The starting design is a nanobody modelled against a putative Pseudomonas toxin-antitoxin system antitoxin component of the TIGR02293 family. Every structure here is computed, and every gain, loss or tie is an estimate rather than a measurement.

Target: MKALNLLLADAEVNDFEEHCLSFSLFEQLAGVLPLDGEILGKYLAIPKCTLSRAAGAGHFSMSESRNLVALIRVLIEANELFEGDVQAARLFLTSPSYGLNSKTPMEVLSTDRGVIAVTDLIGRLEHGIPT

Starting nanobody: QVQLQESGGGLVQAGGSLRLSCAASGNFKVHKGFGWYRQAPGKEREFVAGIFDMAEIIYADSVKGRFTISRDNAKNTVYLQMNSLKPEDTAVYYCAVWIPRGKNPVNSWHYWGQGTQVTVSS

Folding the sequences together gives this model.
Amino acid sequence: MKALNLLLADAEVNDFEEHCLSFSLFEQLAGVLPLDGEILGKYLAIPKCTLSRAAGAGHFSMSESRNLVALIRVLIEANELFEGDVQAARLFLTSPSYGLNSKTPMEVLSTDRGVIAVTDLIGRLEHGIPT
Amino acid sequence: QVQLQESGGGLVQAGGSLRLSCAASGNFKVHKGFGWYRQAPGKEREFVAGIFDMAEIIYADSVKGRFTISRDNAKNTVYLQMNSLKPEDTAVYYCAVWIPRGKNPVNSWHYWGQGTQVTVSS
């Protein structure tokens, strides 16, 4: 929980539009979820050769970095939804969702439409209902 | 103040079933969902199942297909139907409720019940 919060807060402070994301951030995200790095790369539409190149270079390209920024923002929102319960947030991101036509949030994050759909879903859940 | 009262725990044989209930009462205007957690002796508390108002339902992998979470809005009560119980399901089960945060959220904790013991004998 604390490590995830620090990682997400650090990512928001960095201006990703001015700088490419480091590969160590990708590794930290994979470890927090947790997911195998290859599986996370597939959900983010990162080819294996690109993942290898980023590992060697120590960072992602600008376009690759934008997909990772979307994941980071969604992780922040999911962590808030579950009040810092990392296990529940991870399960949410990997569970089929009625609001996403039975796809998982993780599956849809590779597209701009998917990011919008997950963000809207979390916002609706966060509103709650009157008691 | 939010108060949660769990019930329905007990001793059951492996392969049996139990239905846990969690009744919520207290002074809160809005909630976004309910969850069930469990803690076995010597282990950390773990998430079991959660249900949000939009019928978004989440299960831990270890209980998927065996447990069903549901809600009765009229009674402000959430249920956990536990089927095909295994000795590994033995734990104290806790109910929790999530309350929406404001624009400047305070990381306040979930409200929790006192827990109900579930014991599954082989």
């Amino acid at each position: 929980m604390k490590a995830l919060n620090l990682l997400l807060a650090d990512a928001e402070v960095n201006d990703f539009e001015e700088h490419c994301l480091s590969f160590s951030l990708f590794e930290q995200l994979a470890g927090v979820l947790p997911l195998d790095g290859e599986i996370l790369g597939k959900y983010l539409a990162i080819p294996k050769c690109t993942l290898s190149r980023a590992a060697g270079a120590g960072h992602f390209s600008m376009s690759e970095s934008r997909n990772l920024v979307a994941l980071i923002r969604v992780l922040i929102e999911a962590n808030e939804l579950f009040e810092g319960d990392v296990q529940a947030a991870r399960l949410f991101l990997t569970s089929p969702s009625y609001g996403l036509n039975s796809k998982t949030p993780m599956e849809v994050l590779s597209t701009d439409r998917g990011v919008i759909a997950v963000t809207d879903l979390i916002g609706r859940l966060e509103h709650g209902i009157p008691t | 103040q939010v108060q949660l009262q769990e019930s329905g725990g007990g001793l059951v044989q492996a392969g049996g079933s139990l239905r846990l209930s969690c009744a919520a009462s207290g002074n809160f205007k809005v909630h976004k969902g309910f969850g069930w957690y469990r803690q076995a002796p010597g282990k950390e508390r773990e998430f079991v199942a959660g249900i949000f108002d939009m019928a978004e339902i989440i299960y831990a992998d270890s209980v998927k297909g065996r447990f069903t979470i549901s809600r009765d809005n009229a009674k402000n009560t959430v249920y956990l139907q536990m089927n095909s119980l295994k000795p590994e399901d033995t734990a104290v089960y806790y109910c929790a409720v999530w309350i929406p945060r404001g624009k400047n959220p305070v990381n306040s904790w979930h409200y929790w019940g006192q827990g109900t013991q579930v014991t599954v004998s082989s």

Numbering is sequential along each chain. The nanobody's CDR1 lies along the target's tail, G128 to T131. CDR2 covers a hydrophobic patch around target L81, F82 and L125, while CDR3 meets target E80, F82 and E83. Framework residues reach target D85 to L91. Each step edits the reference, the best design so far.

## Step 1: V30S and G102S

What happens with V30S in CDR1 and G102S in CDR3?

Prediction: The modelled interface improves, and both edits carry forward. Binder V30 rested against target G128 and I129, whereas the smaller, polar serine only brushes I129 to T131. Position 102 has no stable contact either way, and binder Y37 loses its hydrogen bond to target D85. These contacts do not explain the gain, and neither edit can be credited alone.

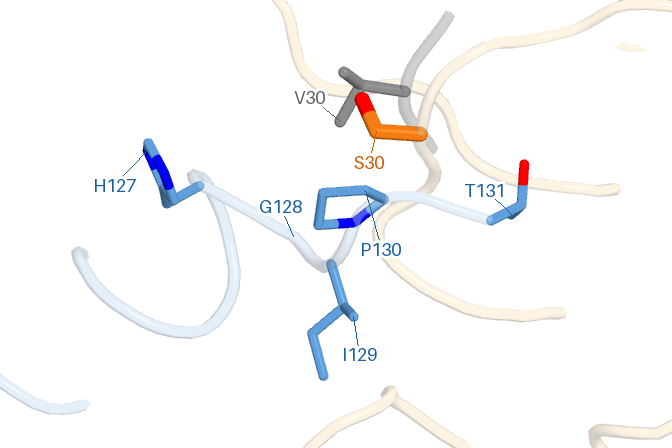
V30S beside target H127 to T131, with the old side chain gray, the new one orange and target residues blue. Dashes in these pictures mark polar contacts in a single prediction; the text counts only contacts that most of the models share.

## Step 2: D53S

How does D53S in CDR2 fare?

Prediction: The modelled interface deteriorates sharply. Serine touches target I129 just as aspartate did. Binder Y37 regains its bond to target D85, but binder R101 loses a backbone hydrogen bond to target E126. The aspartate may help shape its loop.

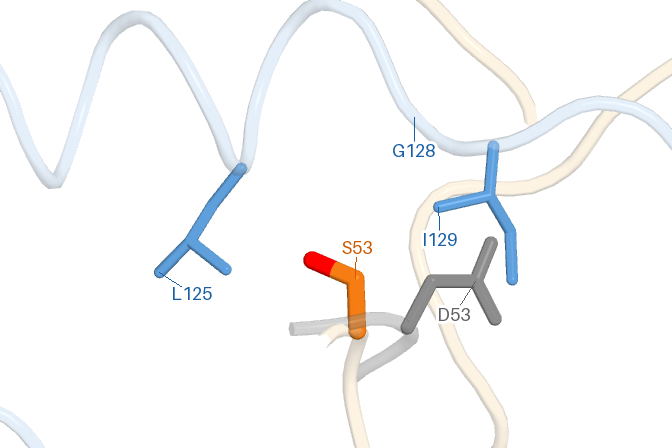
D53S with target L125, G128 and I129.

## Step 3: H110T

What does H110T do in CDR3?

Prediction: The modelled interface is essentially unchanged, so H110 stays. In this reference, histidine has no persistent target contact, and threonine only grazes target E83. Binder Y37 recovers its contacts with target D85 without evident benefit.

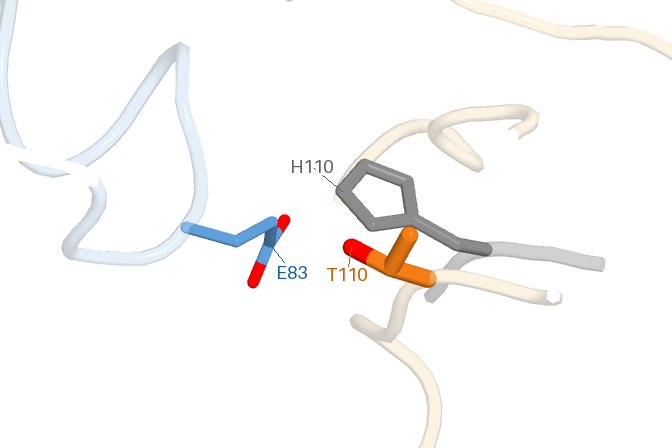
H110T near target E83.

## Step 4: H31F and M54D

What follows from pairing H31F in CDR1 with M54D in CDR2?

Prediction: The modelled interface deteriorates greatly, leaving no reliable placement of the binder. Binder H31 had a backbone hydrogen bond to target I129 and leaned on T131, while binder M54 lightly touched target Y98, R124 and L125. Either the larger nonpolar ring or the new charge could be responsible.

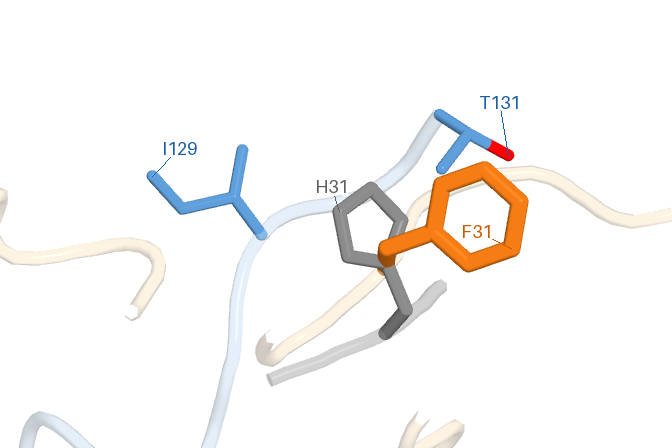
H31F laid onto the earlier design's pose, with target I129 and T131.

## Step 5: D53S and E56T

How do D53S and E56T work together in CDR2?

Prediction: There is a large deterioration in the modelled interface, and its arrangement becomes uncertain. Binder D53 touched target I129. Binder E56 hydrogen-bonded to target S97 and the G99 backbone and lay against L121 and L125, a span threonine probably cannot cover. Since D53S is costly alone, the share due to E56T is unknown.

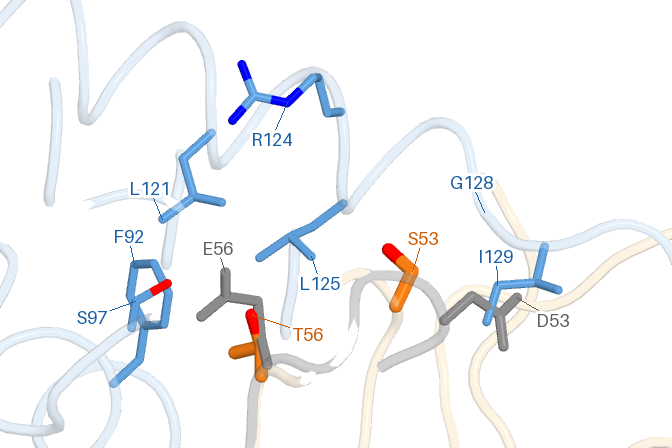
E56T and D53S with target residues including S97, L121, L125 and I129.

## Step 6: F28Y and F52W

What comes of F28Y in CDR1 with F52W in CDR2?

Prediction: The modelled interface deteriorates severely, with no trustworthy binding position. Binder F28 held target T131 through packing and a backbone hydrogen bond, and binder F52 sat against target L81, F82 and L125. Both edits enlarge an aromatic side chain, but this step cannot separate their effects.

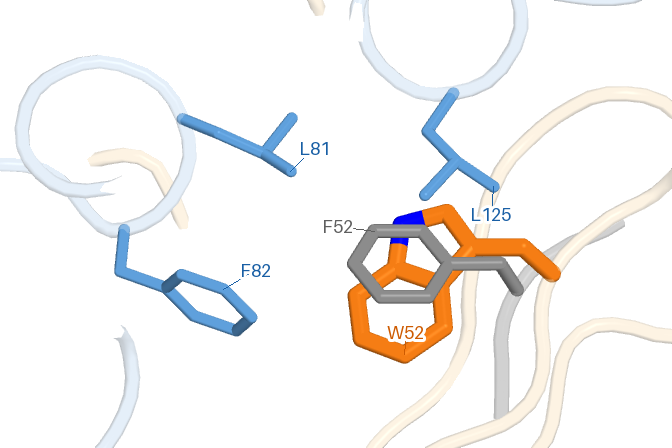
F52W with target L81, F82 and L125.

## Step 7: P100Y

What is the effect of P100Y in CDR3?

Prediction: A steep deterioration leaves the modelled interface poorly defined. Binder P100 rested on target H127. Tyrosine adds bulk and removes proline's backbone restraint, either of which could unsettle the loop.

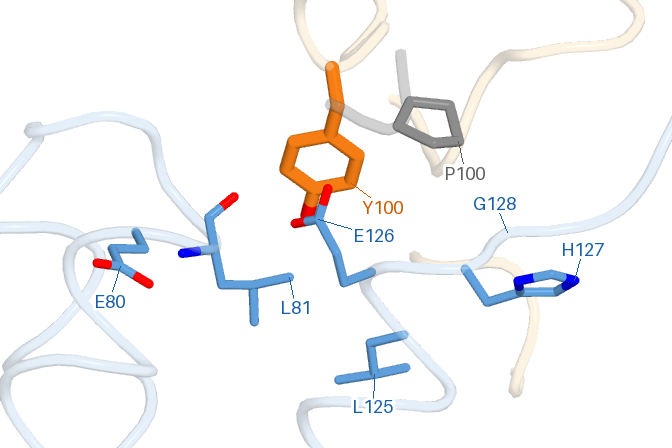
P100Y laid onto the earlier design's pose, with target E80, L81 and L125 to G128.

## Step 8: W109R

How does the design respond to W109R in CDR3?

Prediction: The modelled interface improves, and this becomes the reference. Tryptophan lay against target F82 and E83, while arginine only skims E83. Binder Y37 regains its hydrogen bond to target D85. Positive charge may suit this acidic stretch, although R109 forms no steady salt bridge.

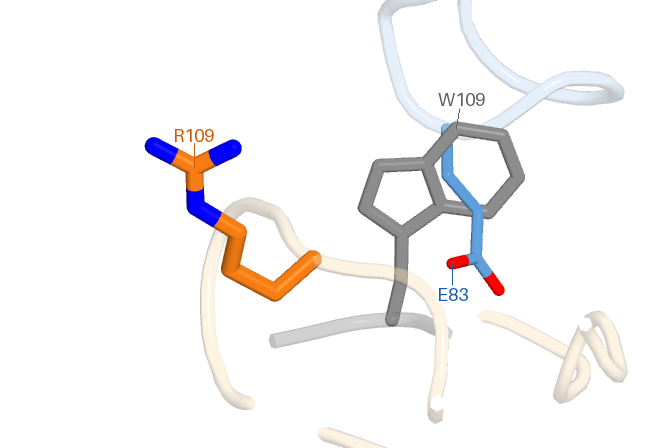
W109R near target E83, with the old binder laid onto the new pose.

## Step 9: D53P

What does D53P bring to CDR2?

Prediction: The modelled interface deteriorates, so D53 stays. Proline keeps the contact with target I129, but binder I99 loses its backbone hydrogen bond to target E83. As with serine, touching I129 is not enough, suggesting a structural role for aspartate.

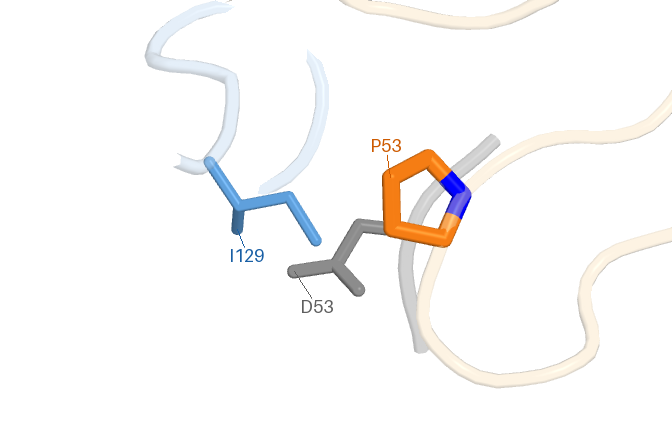
D53P beside target I129.

## Step 10: W98K

Where does W98K in CDR3 lead?

Prediction: The modelled interface deteriorates so far that the binder cannot be placed reliably. Binder W98 covered target F82 and E83. Lysine could complement nearby acids, but probably cannot replace a broad ring against F82.

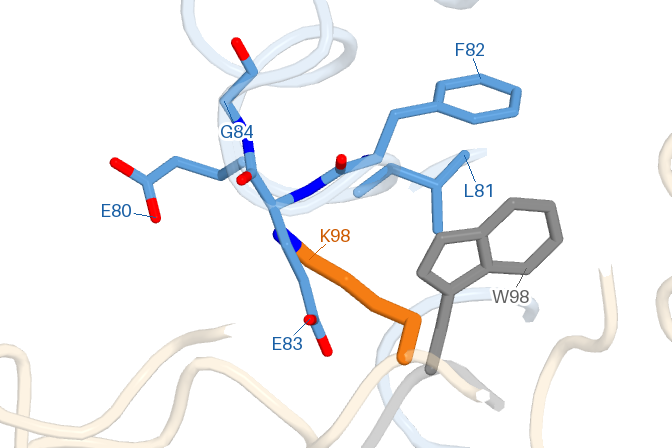
W98K laid onto the earlier design's pose, with target E80 to G84.

## Step 11: I99P

What changes with I99P in CDR3?

Prediction: The result is a deterioration of the modelled interface. The backbone hydrogen bond from binder I99 to target E83 gives way to a faint touch, plausibly because proline has no amide hydrogen. Binder P100 also leaves target H127, and new packing of binder R101 against target E126 does not compensate.

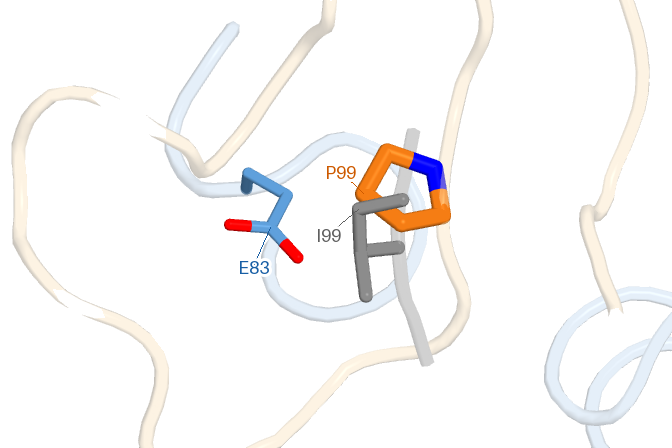
I99P beside target E83.

## Step 12: Y59K and P100H

How do Y59K in CDR2 and P100H in CDR3 combine?

Prediction: The modelled interface deteriorates heavily. Like tyrosine, binder K59 only grazes target L91, now also brushing S95. Binder H100 keeps proline's contact with target H127 and adds packing and a hydrogen bond at E126, and the binder R109 backbone bonds to target E83. However, binder K29 and H31 lose their backbone pairing with the target's tail, and F28 its packing there. That loosened grip may outweigh the gains, whichever edit causes it.

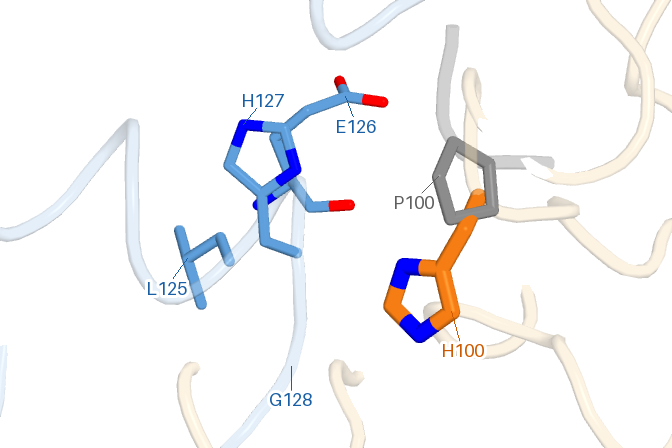
P100H with target L125 to G128.

## Step 13: E56A

What results from E56A in CDR2?

Prediction: The modelled interface suffers a major deterioration, with no dependable arrangement. Alanine cannot make glutamate's hydrogen bonds to target S97 and G99, and offers little surface to L121 and L125. Both reach and polarity seem to matter.

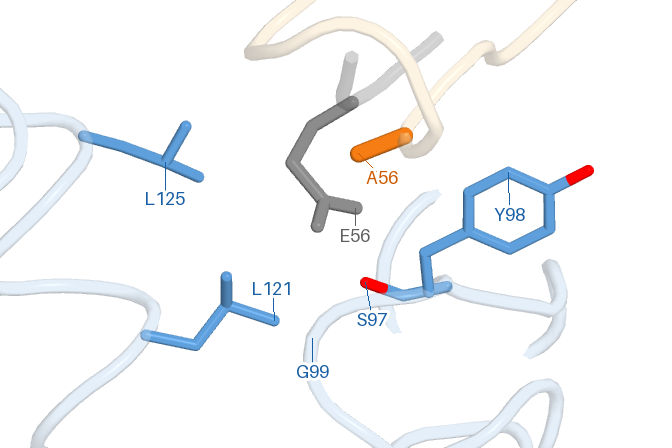
E56A with target S97 to G99, L121 and L125.

## Step 14: R101N

How does R101N play out in CDR3?

Prediction: The modelled interface deteriorates sharply. Binder R101 made a salt bridge with target E80 and a backbone hydrogen bond to E126. Shorter, neutral asparagine keeps no lasting contact, suggesting a need for a long, positive side chain.

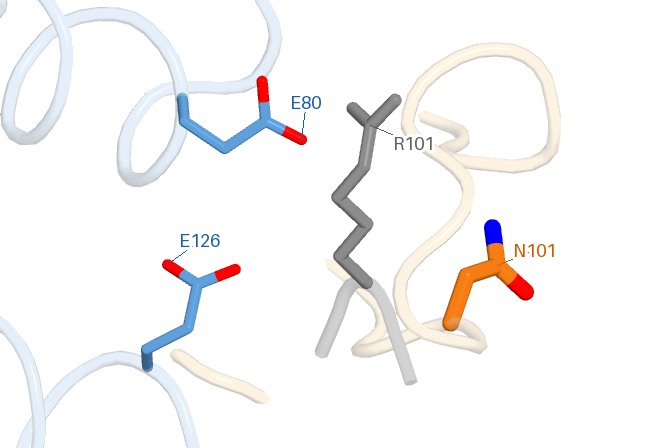
R101N with target E80 and E126.

## Step 15: M54E and A55R

What do M54E and A55R do in CDR2?

Prediction: The modelled interface holds about level, and the reference stands. Glutamate gives up methionine's packing against target R124 and L125, while arginine touches target Y98 as alanine did. These positions may be tolerant, or the edits may offset each other.

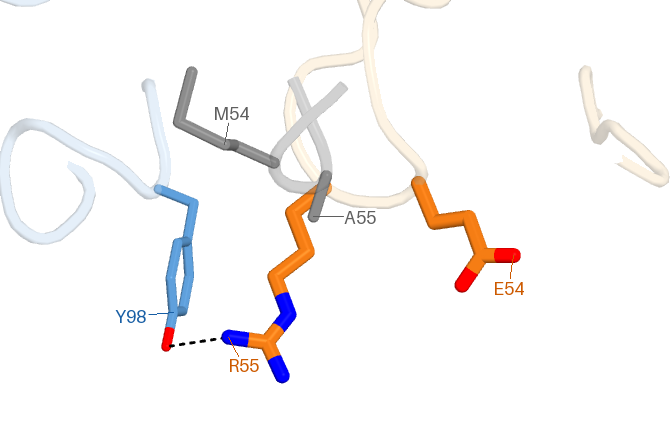
M54E and A55R near target Y98, with the old binder laid onto the new pose.

## Step 16: F52W

What does F52W in CDR2 do alone?

Prediction: The modelled interface deteriorates greatly. Tryptophan retains target F82 but loses phenylalanine's contacts with L81 and L125. Binder I99 and R101 also lose backbone hydrogen bonds to target E83 and E126. The larger ring probably fits poorly, which could also account for step 6.

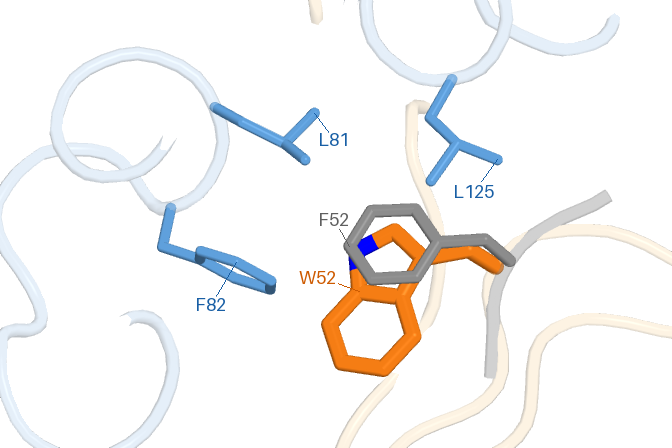
F52W with target L81, F82 and L125.

## The resulting design

The best design carries V30S, G102S and W109R. Its modelled interface improves greatly on the start, though it is predicted with only moderate confidence.

Final nanobody: QVQLQESGGGLVQAGGSLRLSCAASGNFKSHKGFGWYRQAPGKEREFVAGIFDMAEIIYADSVKGRFTISRDNAKNTVYLQMNSLKPEDTAVYYCAVWIPRSKNPVNSRHYWGQGTQVTVSS

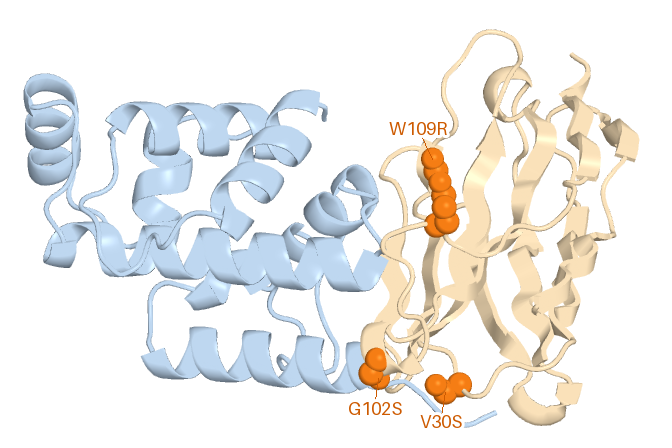
The whole final complex, with the target pale blue, the binder pale orange and side chains that differ from the start as orange spheres.

## What this target wants

At the hydrophobic patch around target F82, the predictions favor phenylalanine at binder 52 and tryptophan at 98, accompanied by the untested F47 and I58. They favor glutamate at binder 56 to reach target S97 and G99, arginine at 101 to pair with target E80, and aspartate at 53. Binder P100 against target H127 and the backbone pairing of CDR1 with the target's tail also appear worth preserving.

The predicted gains come from the margins, with serines at binder 30 and 102 together and arginine at 109. The predictions argue against enlarging binder F52 or P100, shortening E56 or R101, replacing W98 with lysine, or placing proline at 53 or 99.